# Reshaping a minibinder against a cyanobacterial DUF4332 protein

The target is a DUF4332 domain-containing protein from Cyanobacteriota. The site combines its N-terminal segment, a neighbouring helical surface and a loop near the C-terminus.

Target sequence: MLVLPSHFSAEQSQLNQAGLNDWPSLAAQSDLALRRLARCGASEQRLIKLRGQARLISELGLEPEQAALLLYAGIASAAGLAEASPQQLLRQLGRLQRSLTGSAVATPDSTQVRAWIAAARRATGRPPN

Starting minibinder, 77 residues: MLFLQTDKMSEEEFEKFYKKNRKYFPPGFKEVLKEFKKLDKFKKENPDKFTEEDFKKYDRAGDRLYIFEKDLEKKMQ

Co-folded model of the target and the binder:
Amino acid sequence: MLVLPSHFSAEQSQLNQAGLNDWPSLAAQSDLALRRLARCGASEQRLIKLRGQARLISELGLEPEQAALLLYAGIASAAGLAEASPQQLLRQLGRLQRSLTGSAVATPDSTQVRAWIAAARRATGRPPN
Amino acid sequence: MLFLQTDKMSEEEFEKFYKKNRKYFPPGFKEVLKEFKKLDKFKKENPDKFTEEDFKKYDRAGDRLYIFEKDLEKKMQ
């Protein structure tokens, strides 16, 4: 079931009306399809970002909030994630999550980040380090 | 499969939910929810006055609430 963060309510509404009710369905949408959905307050730029989230979830098995954090860090694809340095990404995600939640919510750990990058490298055909 | 949208609960519903589940809530949850609801209400009521800077604050507040809600969901499962 596709449930977006509350600040994407206009995008959620357009996706619902189009019958795009799960992450794989959103991940499969073309640029033209997203442009056609960008109305009634929904933003094409936001829909493209959300498709990136959907692709990270469906292709790599990330949880929705993990993918959202990666989007916040500027990573919207398996290719982008596959090129990341594990140590640099871990520090970046830690800084971003601490900026958003302080110490109230645990940041991603090294094991998780390395697993995400390894999955992305497999998905893009990039050899492991 | 718990999908929380705490901003869509009435004030009475949220307080009952909060009291029942207080031990699972990360510190600062209520403040994050209040900030998001304030911006969301302003955006709905004053769309012509909602600037690009306000949208940046709104997106950040929404992302913060989302992360807090997902943490809460994990702890309750």

The binder engages mainly through its third helix. Each trial mutates the template, meaning the best design so far. All structures and effects come from comparing computed predictions, and none is measured.

## Trial 1

The complex bearing tyrosine 58 to phenylalanine, arginine 64 to tyrosine and lysine 70 to proline is predicted to be far looser than with the template. The original residues touch target His7, Leu100 and Glu65, respectively, but the mutant cannot be placed reliably. Proline may disrupt the third helix, although its effect is not isolated.

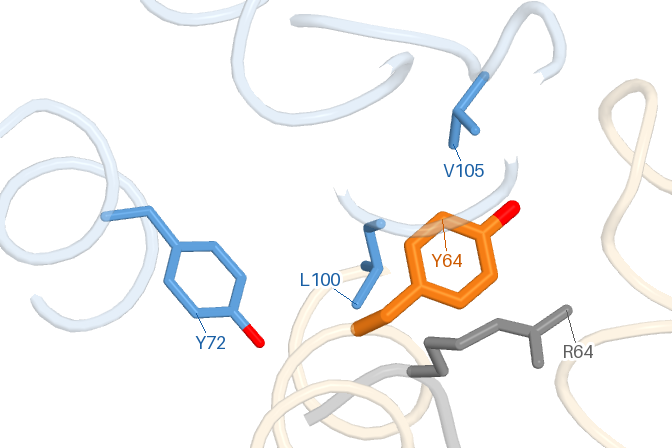
Arginine 64 to tyrosine, with the old side chain gray, the new one orange, and target Tyr72, Leu100 and Val105 blue. Throughout, dashed lines are the polar contacts of just the one model drawn; the discussion ignores those that don't recur across predictions.

## Trial 2

Mutating phenylalanine 3 to asparagine and aspartate 59 to glutamate is likely an improvement, and both enter the template. Binder loop residue Phe3 rests against target Met1, whereas Asn3 hydrogen-bonds to that residue's backbone and touches target Val3. Binder Glu59 retains the contact with target His7 and the salt bridge to Arg46. Binder Tyr66 also gains a backbone hydrogen bond to target Val3, so better anchoring of the target's N-terminus may be responsible.

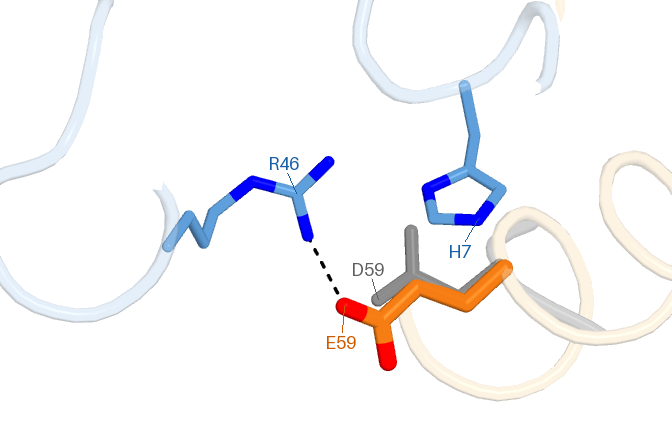
Aspartate 59 to glutamate, with target His7 and Arg46.

## Trial 3

Swapped into the template, phenylalanine 36 to threonine and glycine 62 to tyrosine greatly impair predicted binding. Position 36, in the second helix, lets go of target Ser6 and His7. The new tyrosine reaches both, yet binder Glu59 and Asp63 lose interactions with that histidine, suggesting that the ring crowds its neighbours.

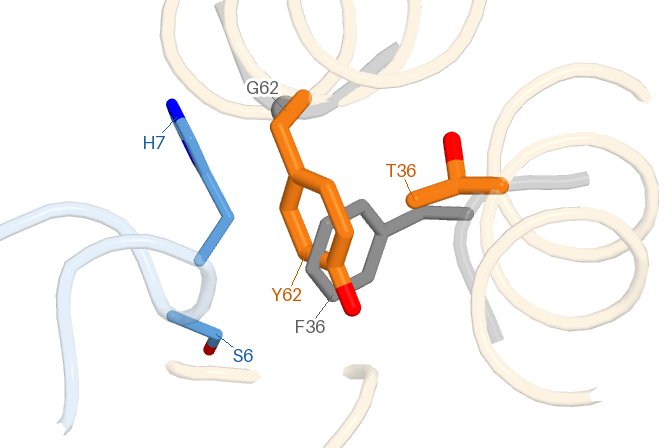
Glycine 62 to tyrosine and phenylalanine 36 to threonine, with target Ser6 and His7.

## Trial 4

With aspartate 63 to isoleucine and aspartate 71 to alanine, the complex is predicted to be tighter, and this becomes the template. Binder position 63 trades a hydrogen bond to target His7 for packing against Pro5 and His7, while keeping Tyr72. Binder position 71 still touches target Val105. Both surfaces plausibly prefer a nonpolar partner, since burying a carboxylate means stripping away its water.

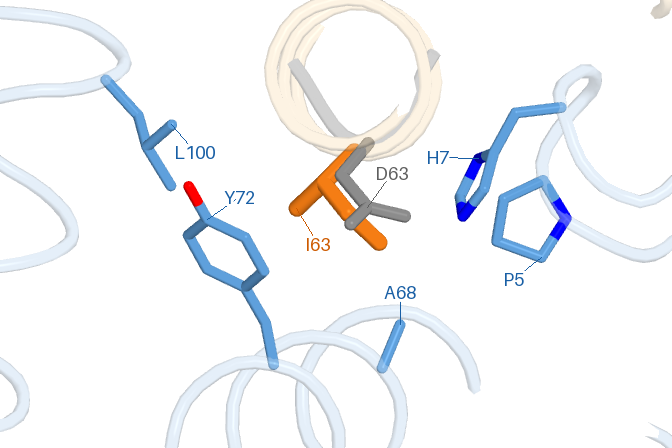
Aspartate 63 to isoleucine, with target Pro5, His7 and Tyr72.

## Trial 5

Changing arginine 60 to glutamate and leucine 65 to methionine is likely a setback. Binder Arg60 hydrogen-bonds to the backbone of target Ser99 and lies against Leu100. Glutamate cannot donate that bond and only grazes the surface. Binder position 65 remains marginal, which points to the arginine as the costlier loss.

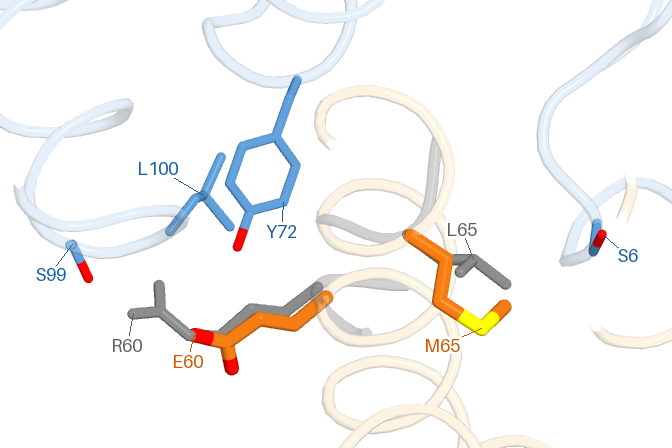
Arginine 60 to glutamate and leucine 65 to methionine, with target Ser6, Ser99 and Leu100.

## Trial 6

Introducing aspartate 7 to serine and leucine 65 to glutamate weakens modelled binding. Binder Ser7 keeps the hydrogen bond to target Ser6 and Glu65 adds another, while binder Pro27 leaves target Ala104. The contacts offer no clear explanation, but an extra hydrogen bond evidently guarantees nothing.

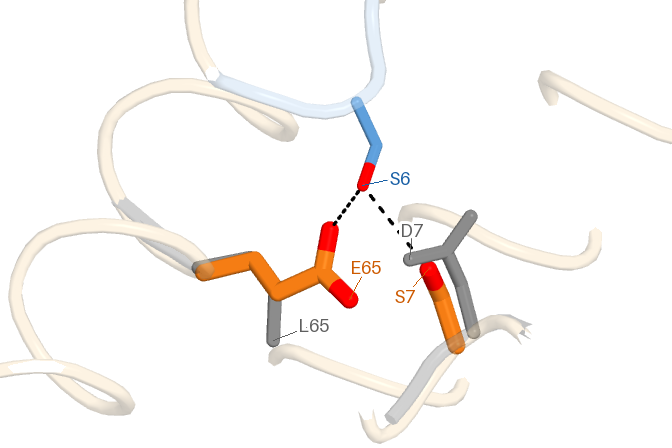
Aspartate 7 to serine and leucine 65 to glutamate, with target Ser6.

## Trial 7

The complex with asparagine 3 to phenylalanine and glutamate 59 to aspartate, both reversions, is expected to be looser. Binder Phe3 makes no lasting contact, and binder Tyr66 loses its bond to target Val3. The aspartate recovers a salt bridge to target Arg46, absent since trial 4, but gives up target Tyr72. That bridge apparently cannot offset the losses.

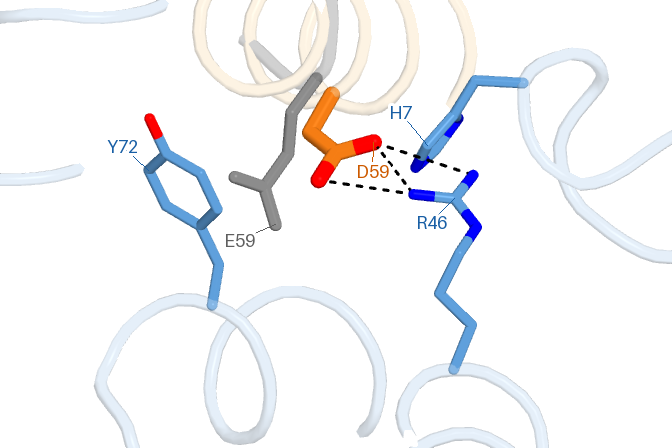
Glutamate 59 to aspartate, with target His7, Arg46 and Tyr72.

## Trial 8

Combining asparagine 3 to phenylalanine, glutamine 5 to asparagine and glutamate 59 to aspartate is likely a step backward. Binder Asn5 exchanges packing on target Val3 for hydrogen bonds to Leu4 and Ser6. These fail to rescue the reversions: the bond to target Met1 disappears, and binder Ile63 slips off target Pro5.

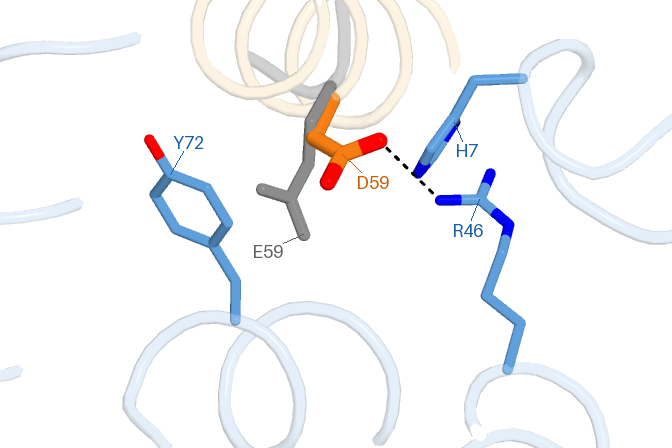
Glutamate 59 to aspartate, beside target His7, Arg46 and Tyr72.

## Trial 9

Placed in the template, glutamate 59 to serine and lysine 70 to tryptophan reduce predicted binding. The tryptophan touches target Pro64 as well as Glu65, but the serine no longer reaches target Tyr72. Binder Ile63 shifts from target Pro5 and His7 toward Ala68 and Leu100, as in trial 7, perhaps because its neighbour is shorter.

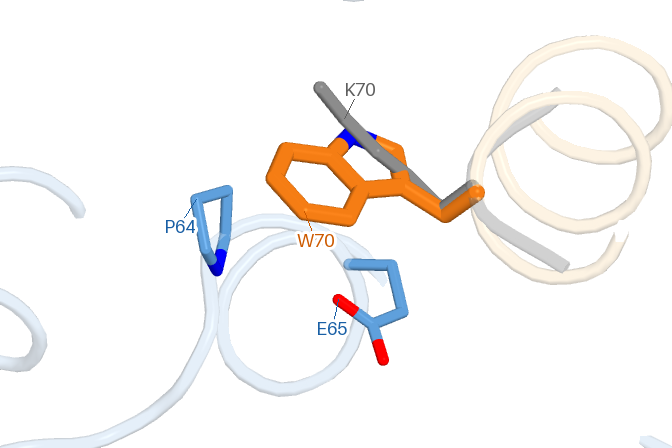
Lysine 70 to tryptophan, with target Pro64 and Glu65.

## Trial 10

The complex carrying tyrosine 58 to valine and isoleucine 63 to histidine is predicted to be much looser. Both original residues pack against target His7. The valine scarcely reaches it, and the new histidine sits against target Ala68 and Tyr72. Backbone bonds to target Met1 and Val3 also vanish, suggesting a poorer fit along that whole segment.

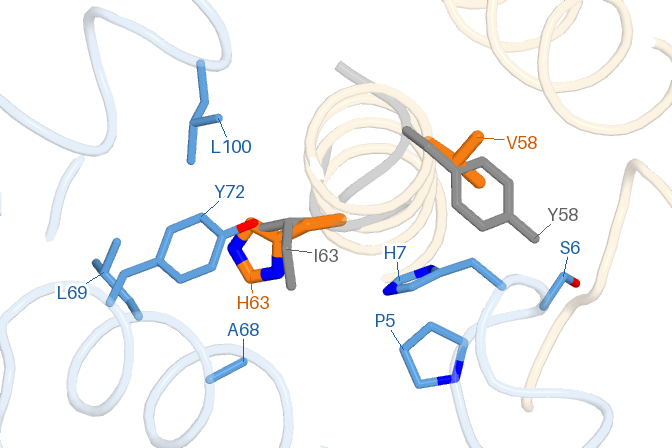
Isoleucine 63 to histidine and tyrosine 58 to valine, with target His7, Ala68 and Tyr72.

## Trial 11

Together, glutamine 5 to tyrosine, arginine 64 to glutamate and tyrosine 66 to phenylalanine are likely a major setback. Binder position 5 moves from target Val3 to Ser6, and position 64 switches its hydrogen bond from target Leu100 to Ser99. Lacking a hydroxyl, binder Phe66 loses the bond to target Val3. The binder shifts, possibly because it loses backbone anchors on both sides of the site.

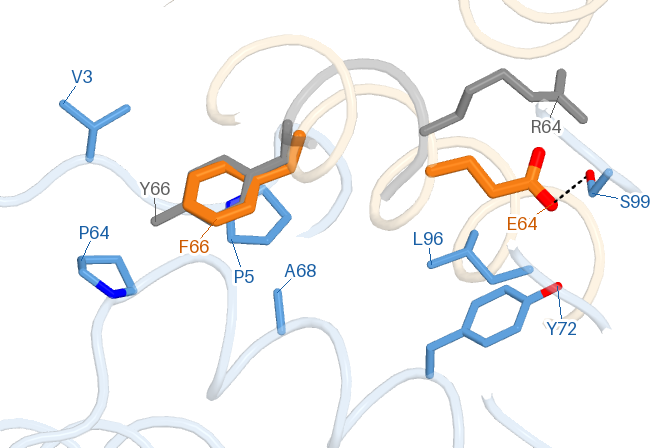
Tyrosine 66 to phenylalanine and arginine 64 to glutamate, with target Val3, Pro5, Tyr72 and Ser99.

## Trial 12

Swapping in lysine 8 to phenylalanine and glutamate 59 to aspartate impairs computed binding. The lysine only brushes target Ser9, and the phenylalanine finds no stable partner. The aspartate loses target Tyr72, and binder Ile63 again leaves target Pro5 and His7. Since binder Asn3 is retained, this strengthens the case against a short residue at 59.

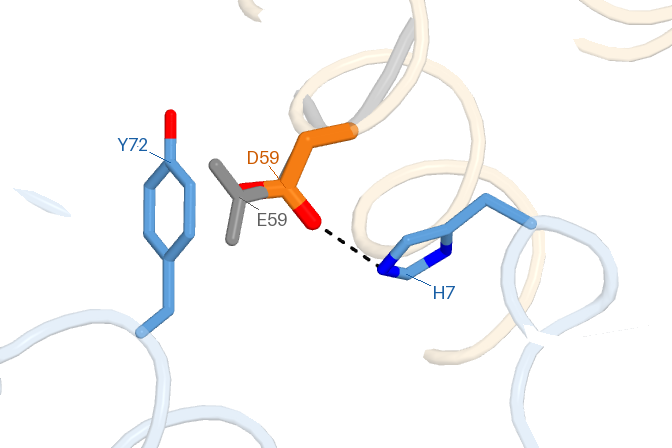
Glutamate 59 to aspartate, with target His7 and Tyr72.

## Trial 13

With aspartate 7 to glycine and isoleucine 63 to valine, the complex is predicted to be about as tight, so the template stays. Glycine drops the hydrogen bond to target Ser6. Valine keeps only target Tyr72, which binder Arg60 now touches too. A smaller nonpolar side chain seems sufficient at 63.

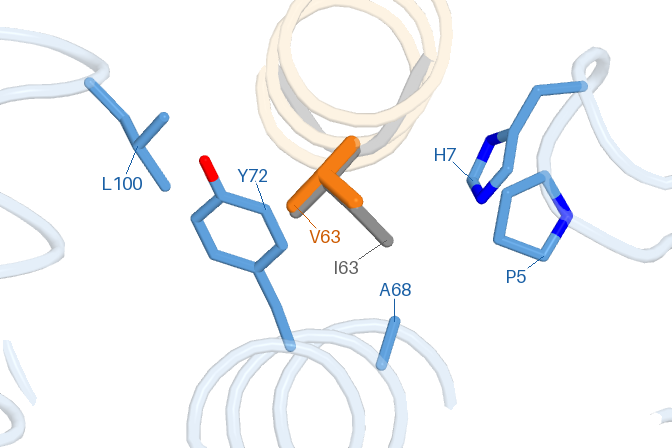
Isoleucine 63 to valine, with target Pro5, His7 and Tyr72.

## Trial 14

Mutating leucine 65 to tyrosine and phenylalanine 68 to methionine is likely a wash, and neither is kept. The tyrosine settles against target Ser6, while the methionine holds target Thr101 but loses Ala104 and Val105. The gain and loss may cancel, or both may be minor.

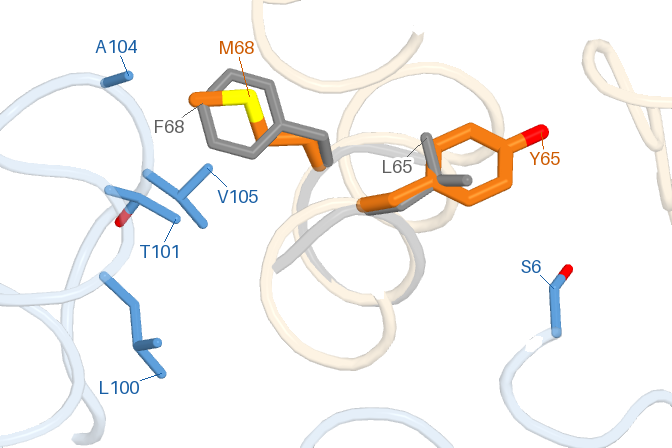
Phenylalanine 68 to methionine and leucine 65 to tyrosine, with target Ser6, Thr101, Ala104 and Val105.

## Trial 15

Added to the template, aspartate 7 to tryptophan, tyrosine 66 to asparagine and alanine 71 to isoleucine sharply weaken predicted binding. Tryptophan replaces the bond to target Ser6 with packing, and isoleucine keeps target Val105. The probable culprit is binder position 66: tyrosine spans target Val3, Leu4, Pro5, Pro64, Glu65 and Ala68, whereas asparagine reaches only Pro5.

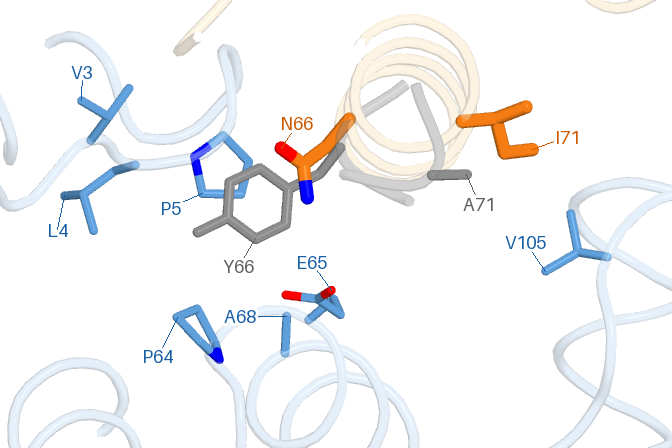
Tyrosine 66 to asparagine and alanine 71 to isoleucine, with target Val3, Pro5, Pro64 and Val105.

## Trial 16

The complex bearing phenylalanine 55 to lysine, glutamate 59 to arginine and isoleucine 63 to valine is predicted to be tighter, and all three join the template. Binder position 55 loses a glancing contact with target Arg46. The new arginine keeps only target His7, the valine keeps only target Tyr72, and binder Arg60 gains that tyrosine. These contacts don't readily explain the benefit, though valine's appearance in neutral trial 13 hints that it comes from 55 or 59.

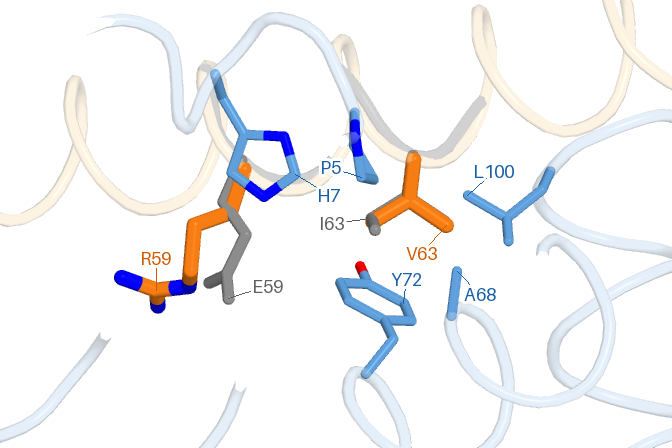
Isoleucine 63 to valine and glutamate 59 to arginine, with target Pro5, His7 and Tyr72.

## Trial 17

Changing proline 26 to glutamate and arginine 60 to isoleucine is likely a setback. In the binder's loop, Glu26 takes over from Pro27 in touching target Ala104. The isoleucine retains target Tyr72 but loses Leu100 and the hydrogen bonds to Ser99, probably the more important change.

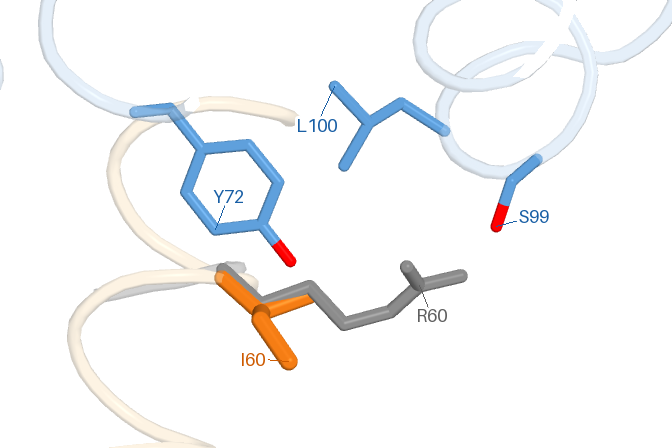
Arginine 60 to isoleucine, with target Tyr72, Ser99 and Leu100.

## Trial 18

Swapped into the template, arginine 60 to methionine and valine 63 to serine impair modelled binding. Both still touch target Tyr72, but methionine loses target Ser99 and Leu100, suggesting that length cannot replace arginine's hydrogen-bond donors. Serine may also be too polar for its surroundings.

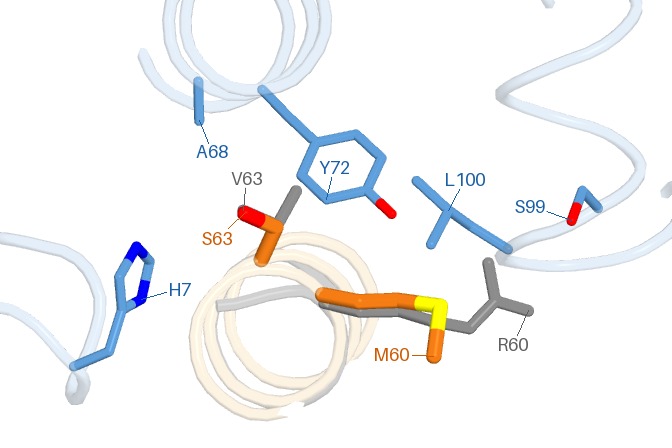
Arginine 60 to methionine and valine 63 to serine, with target Tyr72, Ser99 and Leu100.

## What this target wants

The best design comes from trial 16 and is predicted to bind far better than the start, with a confidently modelled interface. It carries Asn3, Lys55, Arg59, Val63 and Ala71.

Final sequence: MLNLQTDKMSEEEFEKFYKKNRKYFPPGFKEVLKEFKKLDKFKKENPDKFTEEDKKKYRRAGVRLYIFEKALEKKMQ

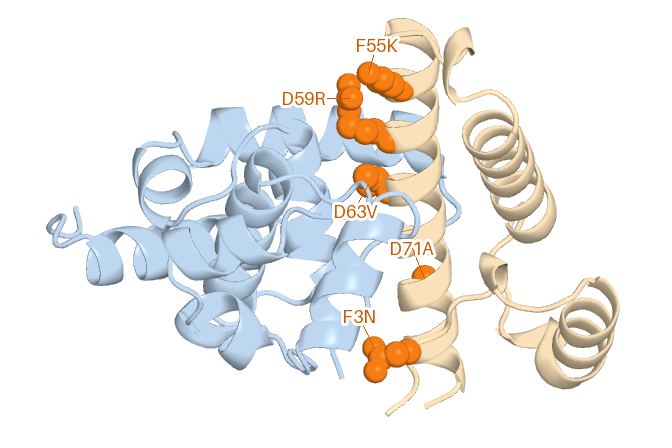
The final complex, with the target pale blue, the binder pale orange and side chains that differ from the start as orange spheres.

Because every trial combines mutations, individual preferences remain inferences. The predictions favor a third helix anchored to the target's backbone on both sides of the site. On one side, binder Tyr66 supplies a broad aromatic surface and a hydrogen bond to target Val3, with binder Asn3 alongside. On the other, binder Arg60 and Arg64 bond to target Ser99 and Leu100.

Between these anchors, the predictions favor valine or isoleucine at binder position 63, against target Tyr72. Around target His7, they favor aromatic residues at binder positions 36 and 58 and a long side chain of either charge at 59. Nonpolar binder residues at 67, 68 and 71 cover the patch around target Val105, with methionine apparently tolerated at 68.

They disfavor replacing the binder's anchors, shortening 59, making 63 polar, adding bulk at 62 or putting proline in the third helix. Extra hydrogen bonds to target Ser6 or a salt bridge to target Arg46 do not appear worth trading the central contacts for.